# Antibody Fv edits against ribosomal protein uL23

The target is uL23, a protein of the large ribosomal subunit, from Lentisphaerota.

Target sequence: MRSAFDIIIAPVVTEKCNALIAEQKYTFKVRTDAEKIEIGRAIEELFKVKVKSVNVLNYQGKAKRAGRSMKTGRRSDWKKAVVTLSEGSIEII

Starting Fv: VH: EVQLVESGGGLVQPGRSLRLSCTASGFDFSKKHMDWVRQAPGKGLEWVAEIWTKANNYHTEYAESVKGRFTISRDDSKSIVYLQMNSLRTEDTALYYCTRRTNPFSLSGLLQRFDVWGKGTTVTVSS VL: DIQMTQSPSSVSASVGDRVTITCRASQSIYSNLNWYQQKPGKAPKLLIYKASNLASGVPSRFSGSGSGTDFTLTISSLQPEDFASYFCQQIGSSLYTFGGGTKVEME

Co-folded model of the target and the binder:
């Protein structure tokens, strides 16, 4: 079983994501092979909170050189998780 | 000024109990995690116990050496953290520090650290 | 339970010397390691967090490096106020284990 530190990589810090904190929703960059249940358990372990739900979104890496084309290269794919808490809060900076 | 002031230490016999207090000032105590760390005479640091905030359901954990004997608690209205120490042993003899722990999650990951320490209160357990 | 092995237990050094202290974790803690300085009769003071970040007000002669299991604290040019004990601490799990400490003393 892998460490919660290995699964939850970083917060997603945008105005939209910060506004969602008032709704008990927190957005994280997570490992691309992590599943909802594993993500929820990792968040509960790291922050001592209770998770209500986890929604995941997979993103394809952006083109490095494009002009009007996405042909020459790509940045790594990444996964975003939106975690809704039923109890507690998380300090994001 | 940010301060932590420990009290309640003393000389006690093995098997007895003692309650330590730590009074916090100069910051929003209700938003900070609190820990006890001890240092036996001439020895290194040993983490003892943690208590998280209300937002984290006041979660507690203990070092194995004190589990079942020590209880950490906090009173946010008074800005005090306590350590109830029962069934004291000679190996519990130490200087007990109260410390503040911050645990922000950032783009660089988790930045957990013990950033404010009191001067400590001495507990001596001997016959 | 993560064990922290710190070495050396003591070092004798002179002002101006480069001092290196190491800390090894029994399993990977990624970069979740802090360093503290403790002067005699005083409480510990945070020096470095997350393996390599200097705490506020800490002089740039202090630096930290490493990840995984092997970590290093370096004092590039020892000053008189740097004679103290130094402790590493893992914060990668809930038990926050400290290393045994290193005493840096005047030669």
């Amino acid at each position: 079983m892998r460490s919660a530190f290995d699964i939850i990589i970083a917060p997603v810090v945008t105005e939209k994501c910060n506004a969602l904190i008032a709704e008990q929703k927190y957005t994280f960059k997570v490992r691309t092979d992590a599943e909802k249940i594993e993500i929820g358990r990792a968040i509960e372990e790291l922050f001592k909170v209770k998770v209500k739900s986890v929604n995941v979104l997979n993103y394809q890496g952006k083109a490095k050189r494009a002009g009007r084309s996405m042909k020459t290269g790509r940045r790594s794919d990444w996964k975003k998780a939106v975690v809704t808490l039923s109890e507690g809060s998380i300090e994001i900076i | 000024e940010v301060q932590l002031v420990e009290s309640g230490g003393g000389l006690v016999q093995p098997g007895r109990s003692l309650r330590l207090s730590c009074t916090a000032s100069g910051f929003d105590f209700s938003k900070k995690h609190m820990d006890w760390v001890r240092q036996a005479p001439g020895k290194g640091l040993e983490w003892v116990a943690e208590i998280w905030t209300k937002a984290n359901n006041y979660h507690t954990e203990y070092a194995e050496s004190v589990k079942g004997r020590f209880t950490i608690s906090r009173d946010d209205s008074k800005s005090i953290v306590y350590l109830q120490m029962n069934s004291l042993r000679t190996e519990d003899t130490a200087l007990y520090y109260c410390t503040r722990r911050t645990n922000p999650f950032s783009l660089s990951g988790l930045l957990q650290r013990f950033d404010v320490w009191g001067k400590g209160t001495t507990v001596t357990v001997s016959s | 339970d993560i064990q922290m092995t710190q070495s050396p237990s003591s070092v004798s050094a002179s002002v101006g010397d480069r001092v290196t202290i190491t800390c090894r974790a029994s399993q990977s803690i990624y970069s979740n390691l802090n360093w503290y300085q403790q002067k005699p009769g005083k409480a510990p003071k945070l020096l470095i967090y997350k393996a390599s970040n200097l705490a506020s007000g800490v002089p740039s002669r202090f630096s930290g490096s490493g990840s995984g299991t092997d970590f290093t604290l370096t004092i590039s040019s020892l000053q008189p106020e740097d004679f103290a004990s130094y402790f590493c601490q893992q914060i990668g799990s809930s038990l926050y284990t400290f290393g045994g400490g290193t005493k840096v003393e005047m030669e």

The site combines hydrophobic target residues, including Phe5, Pro11, Phe28, Phe47 and Ile93, with exposed backbone and charged residues such as Asp6, Lys48 and Glu87. Binder residues are marked HC (heavy chain) or LC (light chain) and numbered sequentially along each chain.

All structures, and all gains and losses described here, are computational estimates rather than measurements. Each mutant is built on and compared with the reference, the best design at that point.

## HC Asn103His

HC Asn103, in CDR-H3, only grazes target Leu46 and Glu91. Against the reference, the histidine mutant is predicted to be better, and the edit is kept. Histidine hydrogen-bonds to the target's Leu46 backbone and rests against Phe47, so a polar ring probably suits both neighbours.

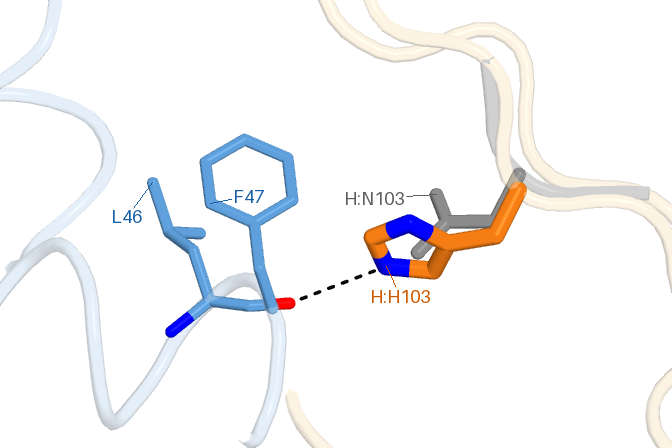
HC Asn103His beside target Leu46 and Phe47, with the old side chain gray, the new one orange and target residues blue. Throughout, dashed lines are the polar contacts of just the one model drawn; only those that persist from model to model count as bonds in the text.

## HC His103Phe

Phenylalanine replaces the histidine that contacts target Leu46 and Phe47. The prediction is greatly reduced binding. The new ring touches both residues but cannot supply the hydrogen bond, which suggests that bond matters more than aromatic bulk.

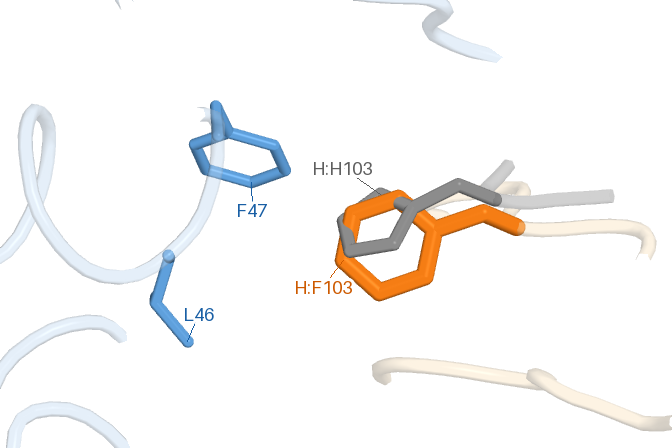
HC His103Phe beside target Leu46 and Phe47.

## HC Asn56Asp

HC Asn56, in CDR-H2, hydrogen-bonds to the target's Phe47 backbone and lies against Lys48. Following the edit, the modelled complex is far less stable. No reliable binding arrangement emerges, possibly because aspartate trades a hydrogen-bond donor for a negative charge.

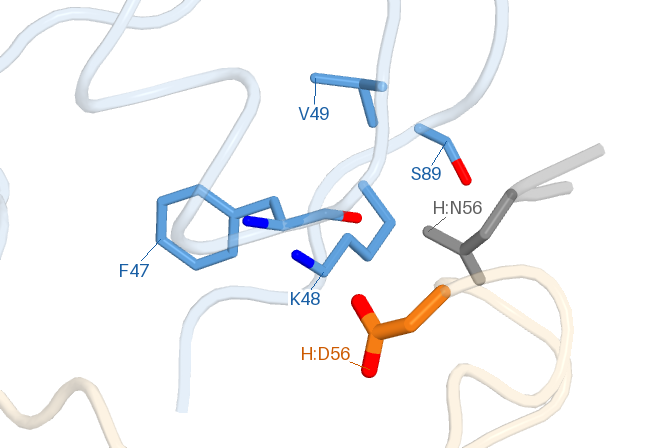
HC Asn56Asp with target Phe47, Lys48, Val49 and Ser89.

## HC Pro104Leu/LC Gly92Leu

HC Pro104 sits against target Glu91 and Ile93, while LC Gly92, in CDR-L3, brushes target Phe5. The double-leucine mutant is computed to be worse than the reference. HC Leu104 keeps its partners and LC Leu92 meets target Phe5 more fully, but HC Phe105 loses target Ile92 and HC Ser106 loses target Ile93. CDR-H3 may have shifted, though either edit could be responsible.

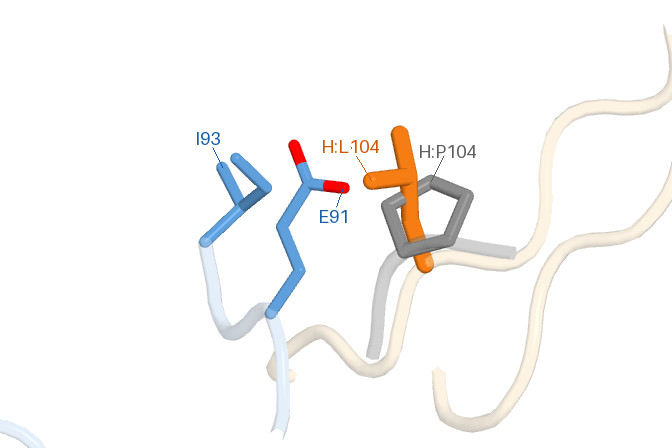
HC Pro104Leu with target Glu91 and Ile93.

## HC Phe105Met

HC Phe105, in CDR-H3, nestles among target Ile8, Ala10, Pro11, Phe28, Phe47 and Ile92, and pairs its backbone with those of target Glu91 and Ile93. Methionine is predicted to weaken binding sharply. Those contacts persist, while HC Leu110 gains target Phe47 and HC Leu107 loses target Pro11. A flexible chain probably fills this pocket less well than a rigid ring.

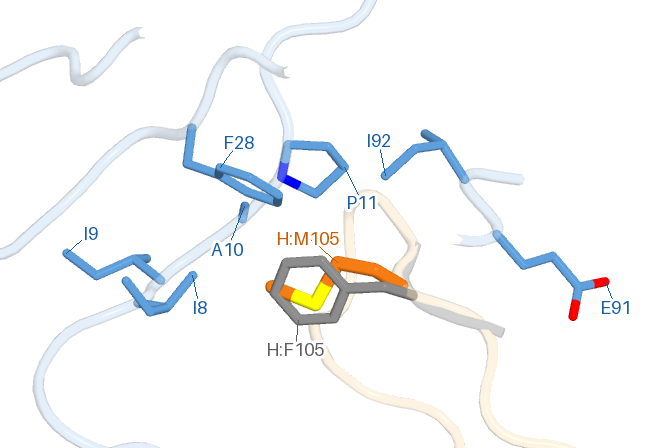
HC Phe105Met among target residues including Ile8, Pro11, Phe28 and Ile92.

## HC Asn57Lys

HC Asn57, in CDR-H2, makes only light contact with target Glu87 in the reference. With lysine, the complex is expected to be much less stable. A salt bridge to that glutamate forms, but HC Ala55 loses its backbone hydrogen bond with target Ser89, and HC Leu107 loses target Pro11. Accommodating the longer chain may cost more than the charge pair returns.

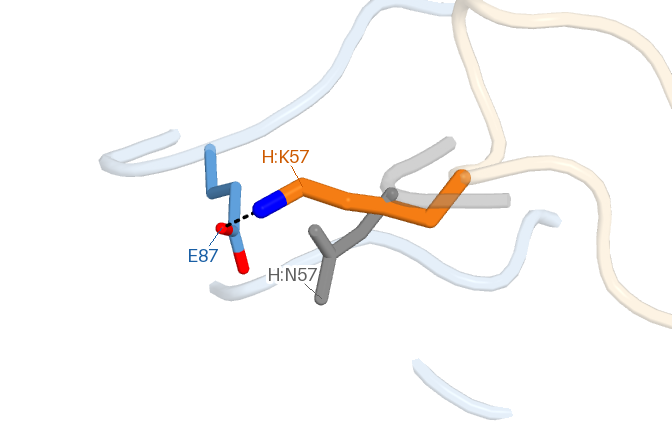
HC Asn57Lys beside target Glu87.

## HC Leu110Asn

HC Leu110, in CDR-H3, leans on target Phe5. The asparagine mutant is predicted to be far worse than the reference. Its placement on the target is uncertain, but a polar amide is probably poor cover for a phenyl ring.

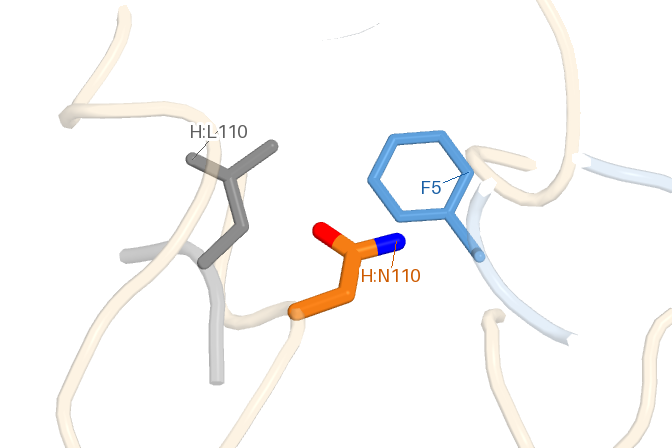
HC Leu110Asn beside target Phe5.

## HC Asn56Ser/His103Pro

HC Asn56 and HC His103 hydrogen-bond to the target backbone at Phe47 and Leu46, respectively. The prediction for serine and proline together is a large loss of binding. The complex cannot be modelled with confidence. Serine may be too short and proline has no donor, but their effects are not separated.

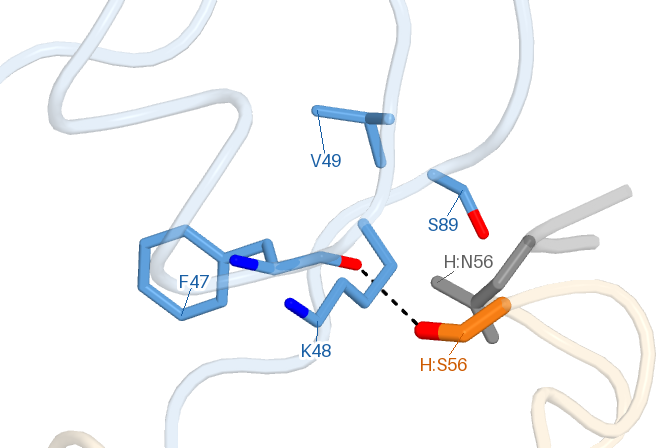
HC Asn56Ser with target Phe47, Lys48, Val49 and Ser89.

## LC Tyr30Leu

LC Tyr30, in CDR-L1, lies across target Phe5 and Asp6. After the change to leucine, the computed complex is less stable. Only the target Phe5 contact remains, suggesting that tyrosine's longer reach is useful.

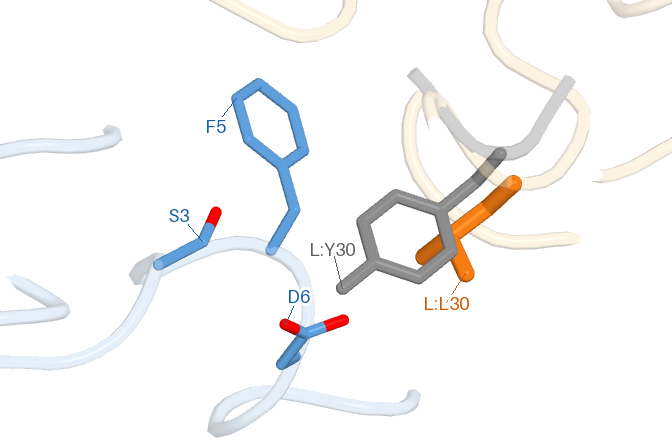
LC Tyr30Leu with target Ser3, Phe5 and Asp6.

## HC Ser106Asn

HC Ser106, in CDR-H3, tucks against target Ile93. Relative to the reference, the asparagine mutant is modelled as worse. It merely skims target Ala10, Pro11 and Ile93, perhaps because the larger amide cannot settle as closely.

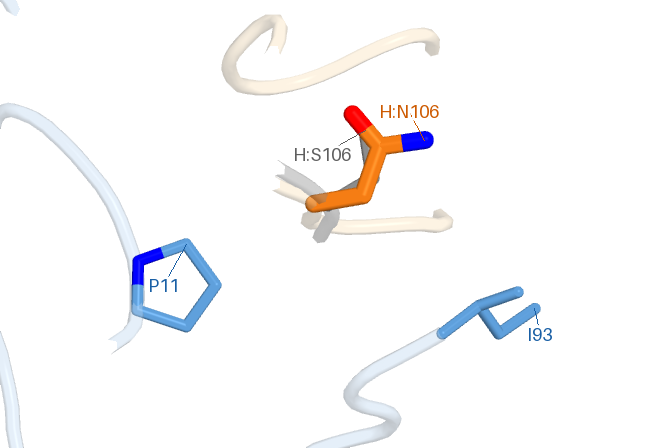
HC Ser106Asn with target Pro11 and Ile93.

## HC Phe105Ile/LC Tyr30Lys

HC Phe105 fills the hydrophobic pocket, and LC Tyr30 covers target Phe5 and Asp6. Together, the edits are predicted to reduce binding severely. HC Ile105 keeps the backbone bonds but loses target Ile8 and Ala10, LC Lys30 hardly reaches its partners, and HC Leu107 loses target Pro11. Poorer packing at either edited position could contribute.

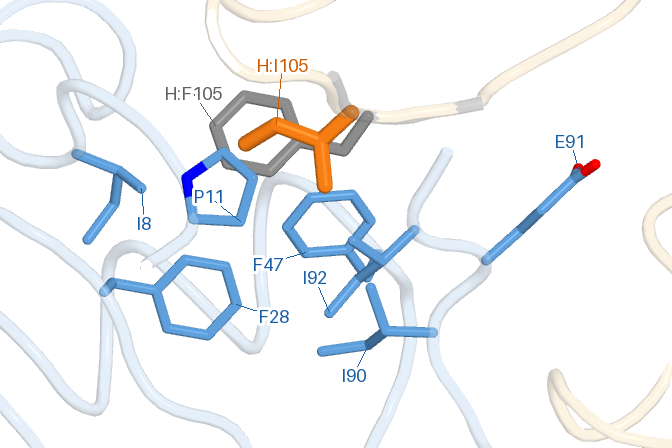
HC Phe105Ile among target residues including Ile8, Pro11, Phe28, Phe47 and Ile92.

## HC Leu107Phe/LC Ile91Asn

HC Leu107, in CDR-H3, contacts target Pro11 and Val13, while LC Ile91, in CDR-L3, grazes target Phe5. Following both edits, the predicted complex is far less stable. No dependable structure results, so crowding by the ring and loss of hydrophobic support from isoleucine are only possibilities.

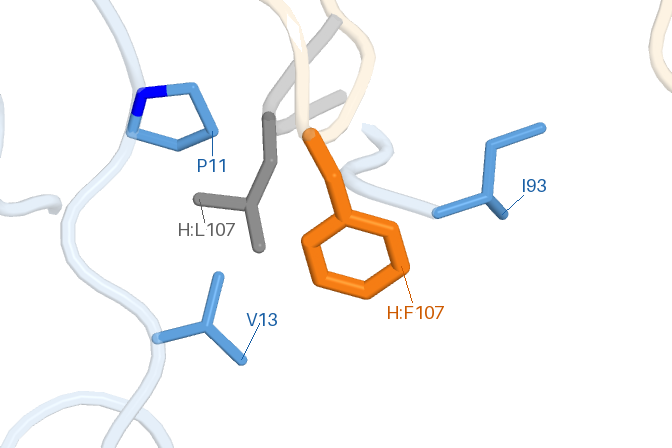
HC Leu107Phe with target Pro11, Val13 and Ile93.

## LC Asn32Gln/Gly92Ala

LC Asn32, in CDR-L1, rests on target Phe5, which LC Gly92 only brushes. The mutant is predicted to be better than the reference, and both edits carry forward. The contacts are essentially unchanged, so they do not explain the gain, and neither edit can be credited alone.

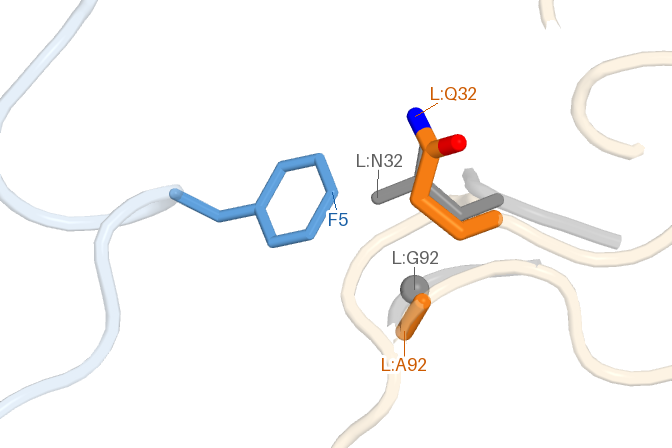
LC Asn32Gln/Gly92Ala beside target Phe5.

## HC His33Asn

HC His33, in CDR-H1, has no persistent contact with the target. The edit is expected to reduce binding. Asparagine has none either, leaving the loss unexplained, although histidine might support neighbouring loops.

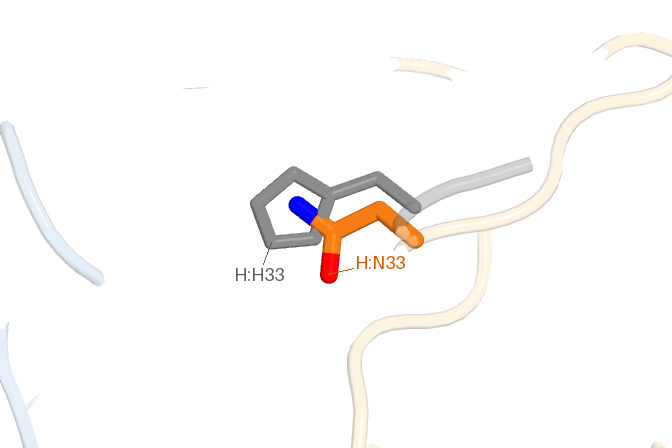
HC His33Asn, with no target residue near enough to draw.

## HC Thr53Lys

HC Thr53, in CDR-H2, does not consistently touch the target. With lysine in its place, the modelled complex is more stable, and this mutant becomes the reference. Lysine only just reaches target Ser89, but HC Asn56 gains a hydrogen bond to that residue's backbone. The benefit may therefore be indirect, through a better-seated loop.

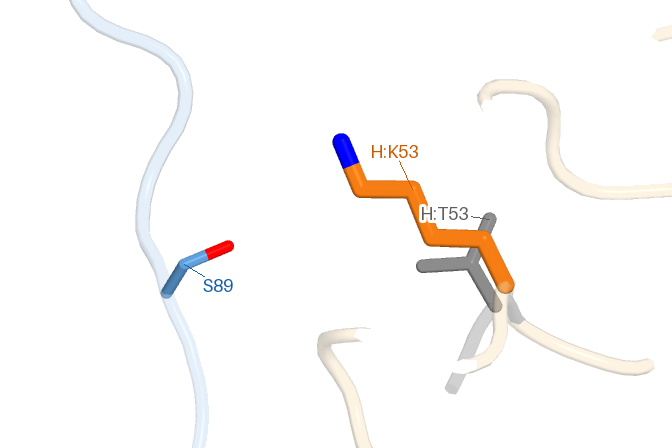
HC Thr53Lys beside target Ser89.

## HC Ser106Ile

Isoleucine replaces the serine lying against target Ile93. This mutant is computed to be far worse than the reference. The contact survives, so the cause is unclear, but losses with both asparagine and isoleucine suggest limited room whatever the polarity.

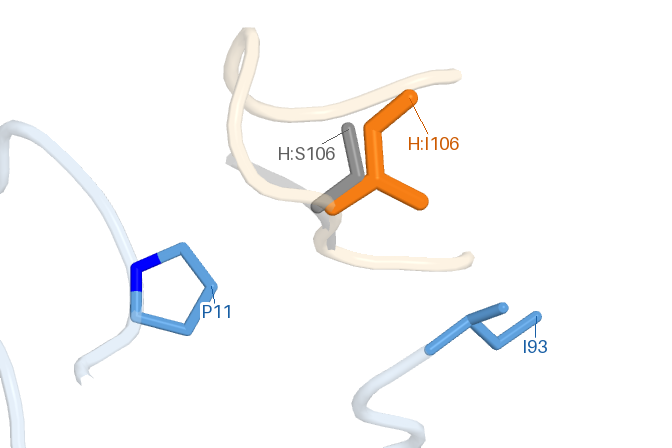
HC Ser106Ile with target Pro11 and Ile93.

## HC Leu111Val

HC Leu111, in CDR-H3, makes glancing contact with target Ile93. The prediction for valine is much weaker binding. That contact fades, which seems too little to explain the result; the shorter, branched side chain may also disturb the loop's shape.

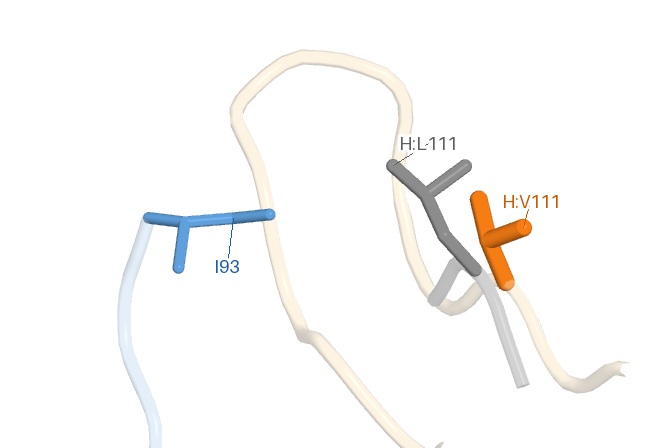
HC Leu111Val with target Ile93.

## The design with HC Thr53Lys/Asn103His and LC Asn32Gln/Gly92Ala

The best design overall carries these four edits. It is predicted to be far better than the start, and its interface is modelled with confidence.

Final Fv: VH: EVQLVESGGGLVQPGRSLRLSCTASGFDFSKKHMDWVRQAPGKGLEWVAEIWKKANNYHTEYAESVKGRFTISRDDSKSIVYLQMNSLRTEDTALYYCTRRTHPFSLSGLLQRFDVWGKGTTVTVSS VL: DIQMTQSPSSVSASVGDRVTITCRASQSIYSQLNWYQQKPGKAPKLLIYKASNLASGVPSRFSGSGSGTDFTLTISSLQPEDFASYFCQQIASSLYTFGGGTKVEME

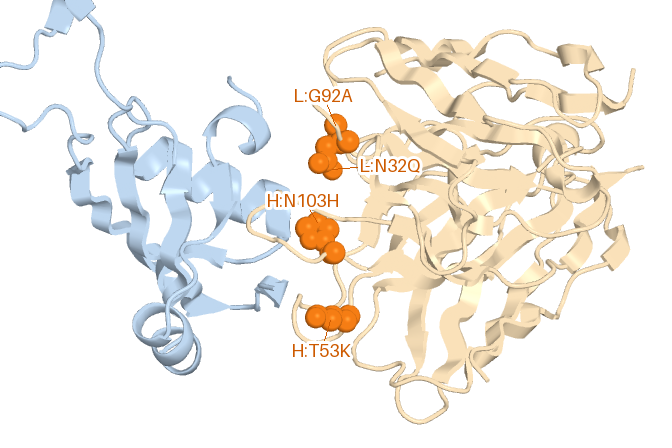
The whole final complex, with the target pale blue, the binder pale orange and side chains that differ from the start as orange spheres.

## What this target wants

The predictions favor an aromatic anchor at HC Phe105, with its backbone bonded to target Glu91 and Ile93, and a small neighbour at HC Ser106. HC Pro104 and HC Leu107 add hydrophobic contact, though each is changed only in a paired edit. Around target Phe5, the preferred residues are nonpolar HC Leu110, the LC Gln32/Ala92 pair and LC Tyr30, which also hydrogen-bonds to target Asp6 in the final model.

The exposed target backbone appears to want hydrogen-bonding side chains: HC His103 for target Leu46, and HC Asn56 for target Phe47 and Ser89, seemingly helped by HC Lys53. Nearby, the unedited HC Trp52 and HC His59 flank target Lys48, and HC Asn57 hydrogen-bonds to target Glu87.

The predictions argue against removing those backbone bonds, replacing the anchor with a nonaromatic chain, enlarging HC Ser106, making HC Leu110 polar, or swapping HC Asn57 for a salt-bridging lysine. They also favor keeping HC His33 and HC Leu111, since little target contact does not make a position free to change.